The starting design is an antibody Fv modelled against a cold-shock protein, with its binding loops spread over a face of aromatic strand residues and the loops beside them. Residues are numbered sequentially along each chain.

Target: MATGTVKWFNAEKGFGFIAPDDGSADVFAHYSAIASSGYKSLDENQKVEFEVTQGPKGPQAENIRAL

Starting design: VH: QVQLVQSGAEVKKPGSSVKVSCKAFGGTSKAFLFSWVRQAPGQGLEWMGRIDDLFDITNYAQKFQGRVTLIADKSTNTAYMELSSLRSEDTAVYYCAGVLIPSPPKLDEIWGQGTMVTVSS VL: DIQMTQSPSSLSASVGDRVTITCRASQGVYDVLAWYQQKPEKAPKSLIYAASKLQSGVPSRFSGSGSGTDFTLTISSLQPEDFATYYCQQSGLGISTFGGGTKVEIK

Co-folded model of the target and the binder:
């Protein structure tokens, strides 16, 4: 489980990036990875917790939750 | 600088299938997703679906579920849309649109020139 | 899928007029609403995203407003090059829907 801050998220296209608090590489965020039943978007500078997995193009987030 | 070039016009019989290609040229950015939109003569825009190339996730408009298949070929930077069981009301111009990230956080949406598909008996 | 009701379906106006086009979503879509312009025999062109943000290179006479279910595109002073059909598009959770379009004709 990691924490970080949303750098940006484009709600129309459904993806963005998270900057981890530990200073590791930015993590890709897809709308389908947001752990919310009704709200699947993120705001710039939103604090989040998430799991990091390795995707085809690098690290990506799973189980993204607002803090 | 980046262009999406679609395959040429097609004339099809009812009951057949059509496969339209959409290839990205120029630049080094790969598209993150491709969307497909059609427009029947004199009618409005109709969203068909999208394929999120990086995530291998595909979403279809309910109207086309079961008849449309979207494919992305990452090695050739080409997207395909296949529509089966064609009817006369499928006569339309079919557009692809691609989303790129040339400079984060900026997104570019680039449209192809359109492909006319005519379904007639 | 969310339904988008766009009105009017067509309008006629003079150069310099203020033009207002509306879209209503069948359920809330937050601000995830775009506006497109399409000229005959051309692909659509994006004008506005996130309900109110202008795309790069779009003249400032275009503006968008609204959130939730009710959205408006305004052209503050119609120009000859604004003859086109305008579409709203909602997006969310990977699914999109266009409104029926508004054809703007100049008298």

Heavy-chain F32, L33, L54, F55, I101, P105 and L107 cover the target's W8, F15 and F28. Heavy-chain R50 hydrogen-bonds to the backbone of target K13, whose side chain forms a salt bridge with heavy-chain E109, while heavy-chain D52 and N59 hydrogen-bond to target H30 and Y31. The light chain lies along target A11, E12, Y31, Y39 and K40. All structures and effects described here come from computational prediction, and none has been confirmed by experiment.

The first mutant combines heavy-chain F32Y and D52T with light-chain Y49K and G94R, and is a poorer predicted binder than the start. It cannot be placed reliably on the target. Heavy-chain F32 rests against target F15 and F28 in the starting design, so a hydroxyl there, or loss of the carboxylate that bonds to target H30, may be responsible.

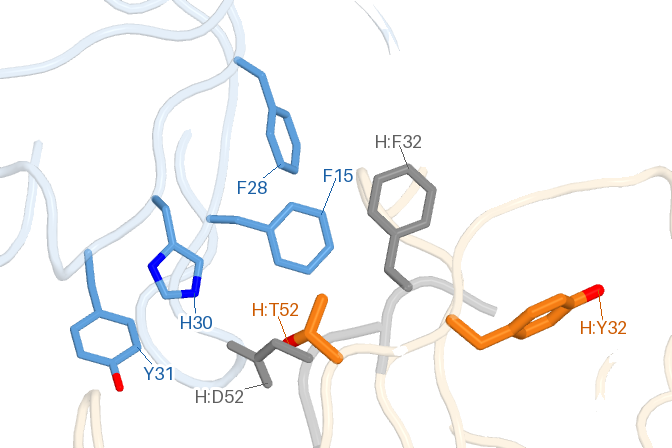
Heavy-chain F32Y and D52T are overlaid on the earlier pose near target F15, F28, H30 and Y31, with old side chains gray, new ones orange and target residues blue. In every panel, a dashed line is a polar contact in that particular model; the description keeps to bonds found in a majority of the models.

Heavy-chain R50D and E109S with light-chain Y30V and A50K are expected to reduce affinity. No dependable binding mode emerges. The set removes both polar partners of target K13 and the ring that lies against target Y39, and these losses cannot be separated.

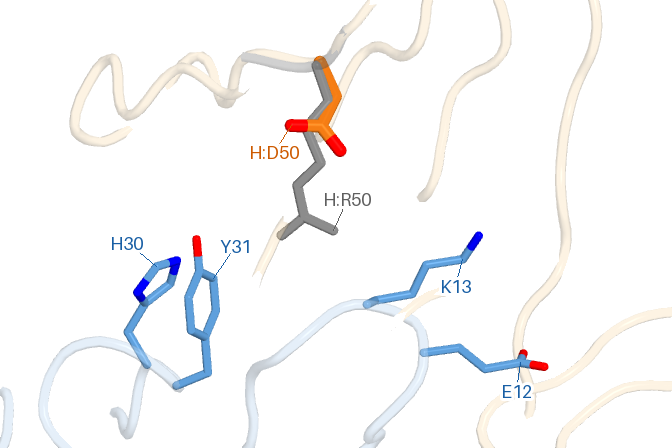
Heavy-chain R50D is overlaid on the earlier pose near target E12, K13, H30 and Y31.

With heavy-chain R50K alone, the modelled interaction gets weaker. The pose is uncertain even though the charge is preserved, which suggests that the bond to the target K13 backbone depends on the reach and shape of arginine's guanidinium group.

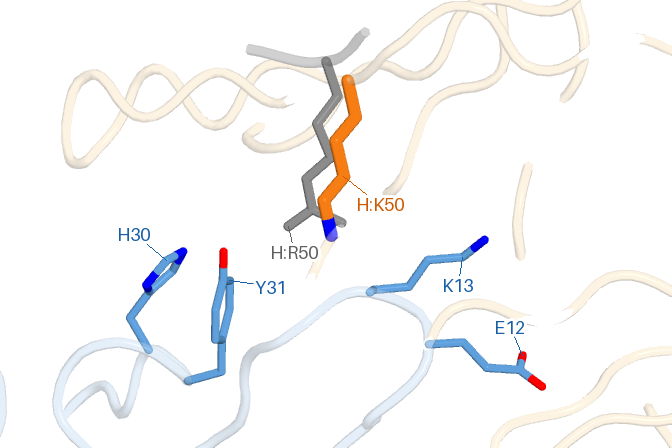
Heavy-chain R50K is shown with target E12, K13, H30 and Y31.

Heavy-chain L54Y and F55H with light-chain Y30F and L93F give a mutant that is inferior by the score. The original heavy-chain pair shields target F28, which more polar rings might do less well, but there is no trustworthy structure against which to check this.

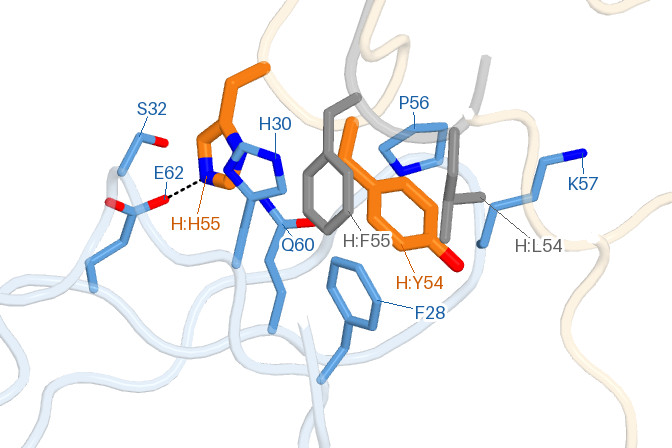
Heavy-chain L54Y and F55H are shown near target F28, H30, K57 and Q60.

Heavy-chain A31S, L54F and F55Q with light-chain G94Y yield a better predicted binder. Where glycine only grazed target Y31, light-chain Y94 fits against K13, G14 and Y31 and hydrogen-bonds to the K40 backbone. Heavy-chain S31 gains a backbone bond to target K57, F54 keeps the leucine's contacts, and Q55 retains only the one with H30. Light-chain A50 and L93 lose their backbone bonds. The tyrosine is a plausible source of the gain, although it is not tested alone. All four substitutions enter the best design so far.

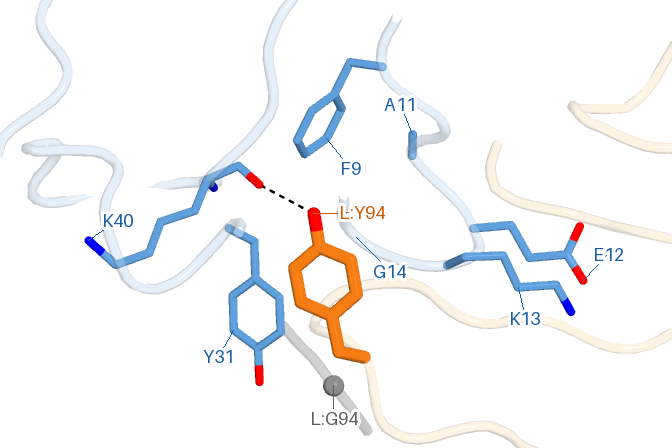
Light-chain G94Y is shown with target K13, G14, Y31 and K40.

Heavy-chain D52E and P104N with light-chain Y49H and Y94T are predicted to be harmful. Heavy-chain E52 keeps the bond to target H30, but N104 draws away from W8. The short light-chain T94 reaches only target Y31, giving up K13, G14 and the K40 bond, and heavy-chain N59 loses its bond to Y31. This thinner interface probably accounts for the decline.

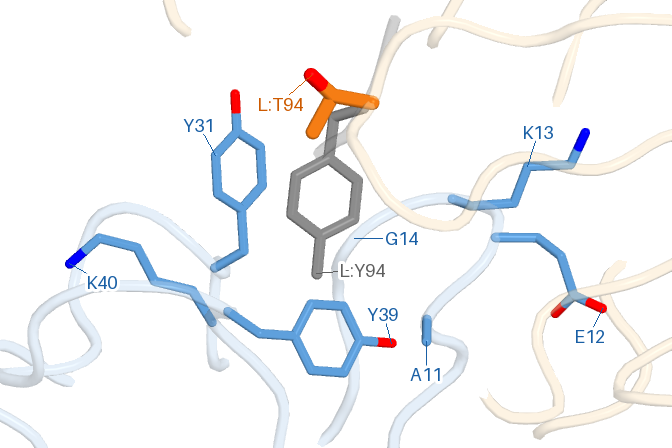
Light-chain Y94T is shown with target K13, G14, Y31 and K40.

Combining heavy-chain L33F and L107E with light-chain S91A and Y94K makes the modelled interaction much weaker. The complex is not predicted with any certainty. Charges replace both the heavy-chain leucine beside target W8 and F15 and the light-chain tyrosine, and either could be costly to bury.

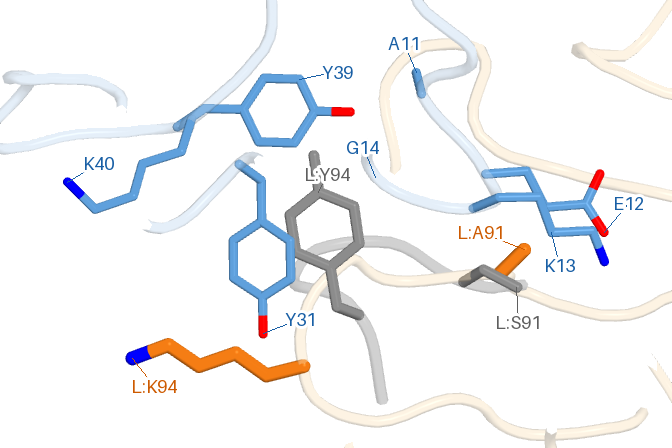
Light-chain Y94K and S91A are overlaid on the earlier pose near target E12, K13, Y31 and K40.

A mutant carrying heavy-chain R50N, F54A, L107S and E109R is far inferior by the score. It has no reliable pose. Likely causes include less hydrophobic cover for target W8, F15 and F28, the missing R50 bond, and a positive charge in place of the salt-bridge partner of target K13.

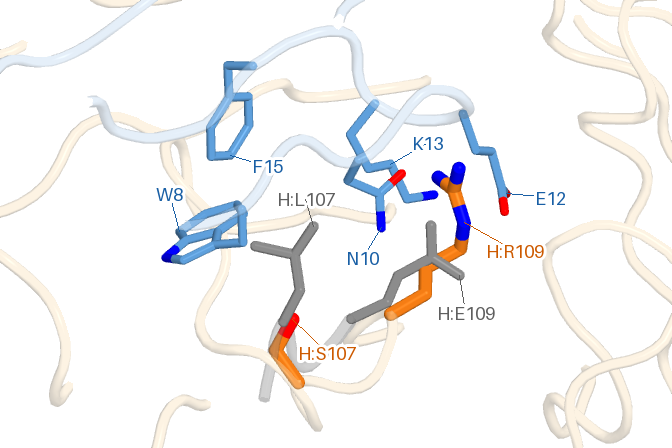
Heavy-chain L107S and E109R are overlaid on the earlier pose near target W8, E12, K13 and F15.

Heavy-chain F54P, I57N and P104L with light-chain L93G are expected to reduce affinity sharply. The binding mode is again unresolved. The replaced residues include those touching target F28, W8 and Y39, and moving prolines and adding a glycine could also reshape the loops.

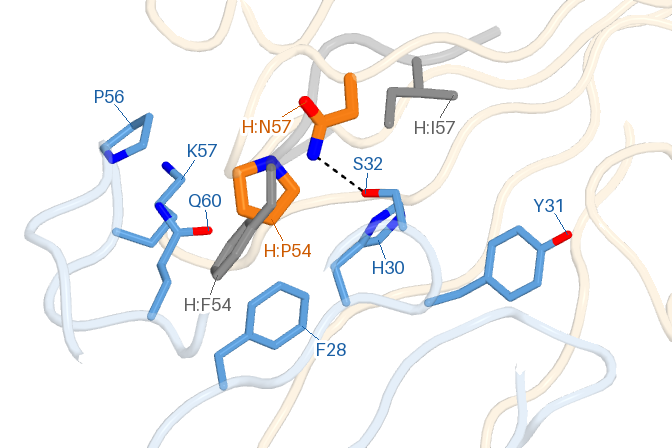
Heavy-chain F54P and I57N are shown near target F28, H30, Y31 and K57.

On its own, light-chain Y94L produces a much poorer predicted binder. The Fv no longer settles into a credible position. Leucine lacks the tyrosine's flat ring and cannot bond to the target K40 backbone through its side chain, so hydrophobicity alone appears insufficient here.

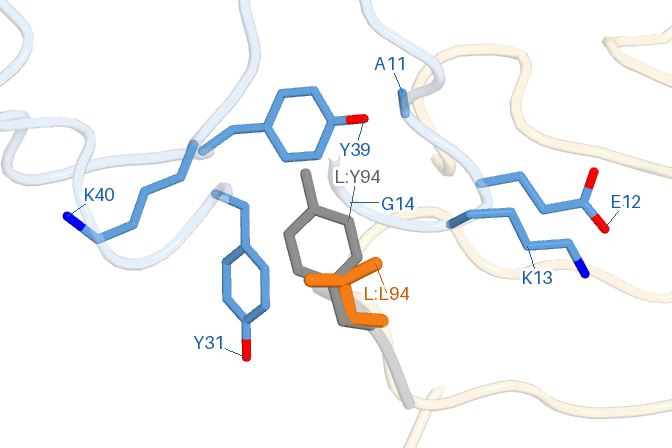
Light-chain Y94L is shown with target K13, G14, Y31 and K40.

Heavy-chain F54L, a return to the starting residue, is predicted to be helpful. The leucine keeps target F28 and K57 and adds P56. Heavy-chain P102 now meets target W8, F15 and F28, while L107 leaves W8 and N10. The smaller side chain may let the heavy-chain loops seat better on the aromatic face. This mutant becomes the best design so far.

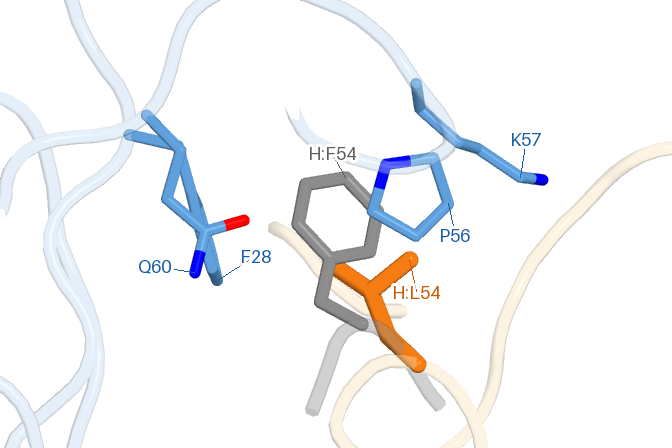
Heavy-chain F54L is shown with target F28, P56, K57 and Q60.

Heavy-chain I101V with light-chain V32A, G92L and Y94L is predicted to be very harmful. The pose shifts, and heavy-chain V101 trades target F28 for F17. Light-chain A32 loses its close fit with target A11 and E12, and L94 holds only Y31, although L92 gains Y39. Since Y94L was already damaging alone, it is the leading suspect.

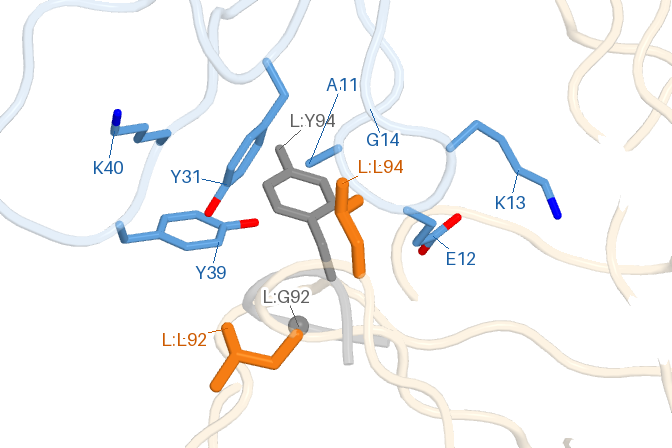
Light-chain Y94L and G92L are shown with target E12, Y31, Y39 and K40.

The single substitution light-chain Y94F greatly weakens the modelled interaction. The ring still lies against target G14 and Y31, but the K40 backbone bond and the contacts with E12 and K13 disappear. Only the hydroxyl is removed, so it probably anchors the ring in this site.

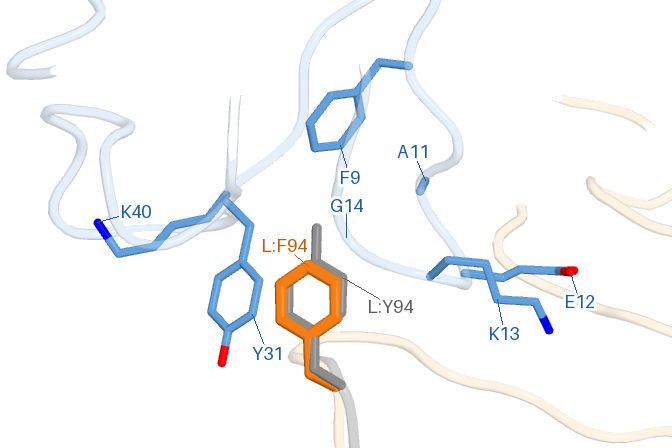
Light-chain Y94F is shown with target E12, K13, G14, Y31 and K40.

Heavy-chain P102G alone gives a far poorer predicted binder. The proline nestles among target W8, F15, F17 and F28, whereas glycine makes only faint contact, and heavy-chain S29 and D52 lose their bonds to target K57 and H30. With the rest of the loop unchanged, the vacated surface seems to go uncompensated.

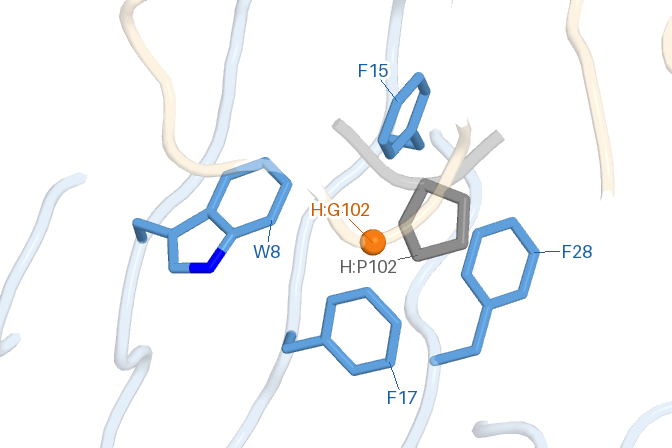
Heavy-chain P102G is shown with target W8, F15, F17 and F28.

Heavy-chain P102G and P105E with light-chain G92L and L93N are expected to enhance affinity. Heavy-chain G102 again contributes little contact, and E105 gives up the proline's hold on target W8 and N10. However, heavy-chain V99 now reaches target F15, P104 reaches F17 and K106 reaches W8. Light-chain L92 takes over target Y39 from position 93. Removing both prolines may let CDR-H3 rearrange and cover the rings with other residues, though no single substitution can be credited. All four are retained in the best design so far.

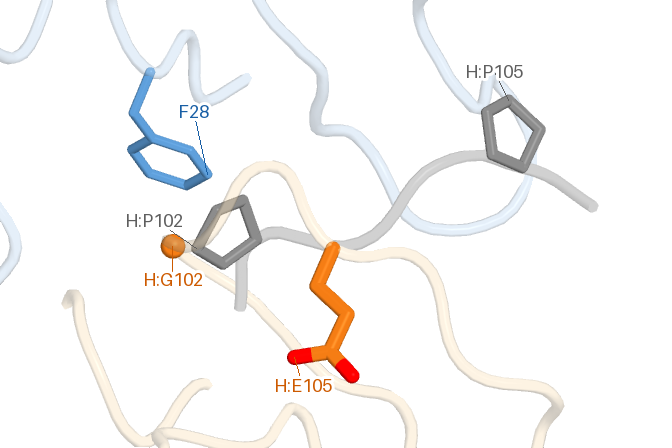
Heavy-chain P102G and P105E are shown near target F28, with the old binder overlaid on the new pose.

Heavy-chain P104D is predicted to be harmless but brings no advantage, and is not kept. The aspartate leaves target F17 and only brushes W8, while heavy-chain V99 and K106 lose F15 and W8. Heavy-chain E105 moves onto W8, though near the like charge of target E44, and R50 gains a bond to the E12 backbone. The gains and losses apparently cancel.

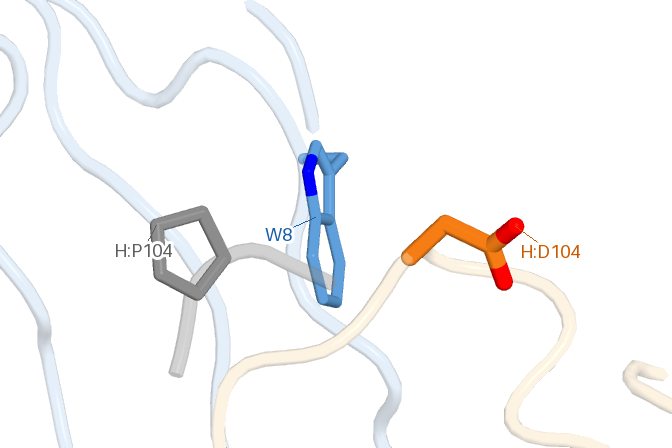
Heavy-chain P104D is shown near target W8, with the old binder overlaid on the new pose.

Heavy-chain Q55F, S103Y and K106S with light-chain Y94F are inferior by the score. Heavy-chain Y103 makes extensive new contacts around target F17 and F28, including backbone bonds to D26, F28 and P59. Against this, heavy-chain F55 gains target F28 but forfeits the bond to Q60, S106 loosens from W8, and light-chain F94 lacks the K40 bond. The known cost of Y94F may mask a benefit elsewhere.

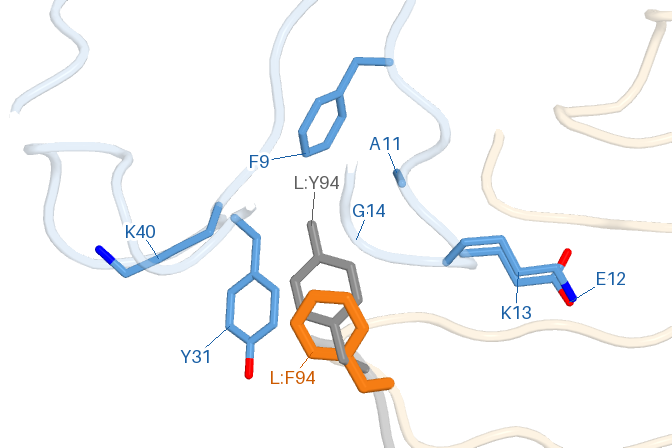
Light-chain Y94F is shown with target K13, G14, Y31 and K40.

Heavy-chain L54F, V99Q and I101M with light-chain V32Y make a much poorer predicted binder. No convincing pose is found. The set restores the less favored phenylalanine and replaces compact, branched side chains at target F15, F28, A11 and E12 with longer or bulkier ones, which may crowd the interface.

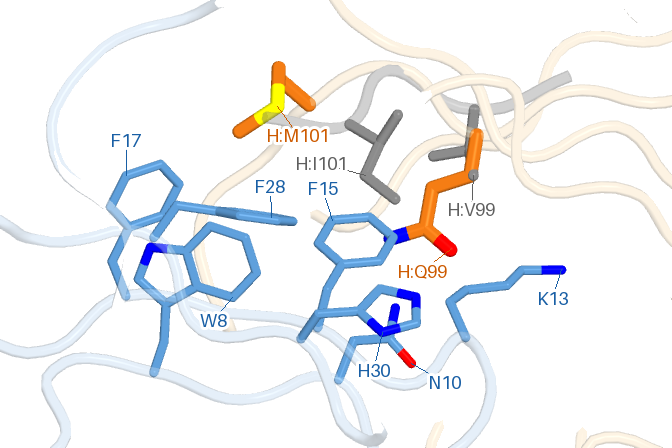
Heavy-chain I101M and V99Q are overlaid on the earlier pose near target K13, F15 and F28.

The best design overall carries heavy-chain A31S, F55Q, P102G and P105E and light-chain G92L, L93N and G94Y. It is a far better predicted binder than the start, and its interface is modelled with confidence.

Final design: VH: QVQLVQSGAEVKKPGSSVKVSCKAFGGTSKSFLFSWVRQAPGQGLEWMGRIDDLQDITNYAQKFQGRVTLIADKSTNTAYMELSSLRSEDTAVYYCAGVLIGSPEKLDEIWGQGTMVTVSS VL: DIQMTQSPSSLSASVGDRVTITCRASQGVYDVLAWYQQKPEKAPKSLIYAASKLQSGVPSRFSGSGSGTDFTLTISSLQPEDFATYYCQQSLNYISTFGGGTKVEIK

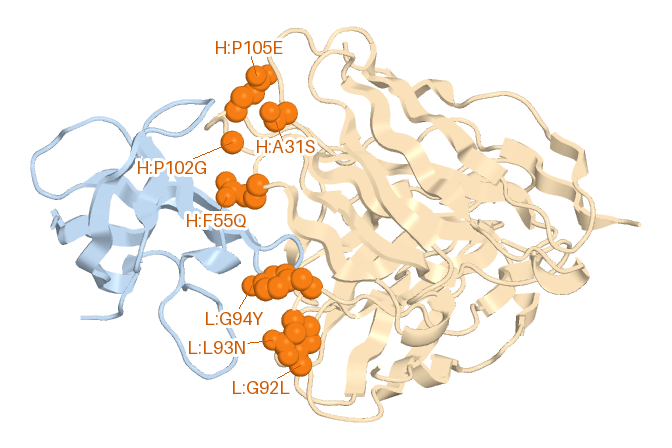
The whole final complex shows the target in pale blue and the binder in pale orange, with side chains that differ from the start as orange spheres.

The predictions favor a binder that covers the target's aromatic face with mostly aliphatic groups and fixes its edges with polar bonds. Single substitutions give the clearest preferences: tyrosine at light-chain 94 for the target K40 backbone, arginine over lysine at heavy-chain 50 for the K13 backbone, and leucine over phenylalanine at heavy-chain 54 beside F28. With less direct support, heavy-chain V99 and I101 suit target F15 and F28, and light-chain Y30 and L92 suit Y39. Compact light-chain V32 fits target A11 and E12, and heavy-chain D52, Q55, N59 and E109 supply polar partners for H30, Q60, Y31 and K13. Heavy-chain 104 tolerates either proline or aspartate. The predictions argue against removing the light-chain Y94 hydroxyl, stripping target K13 of its partners, or uncovering W8, F15, F17 and F28 unless other CDR-H3 residues take over those contacts.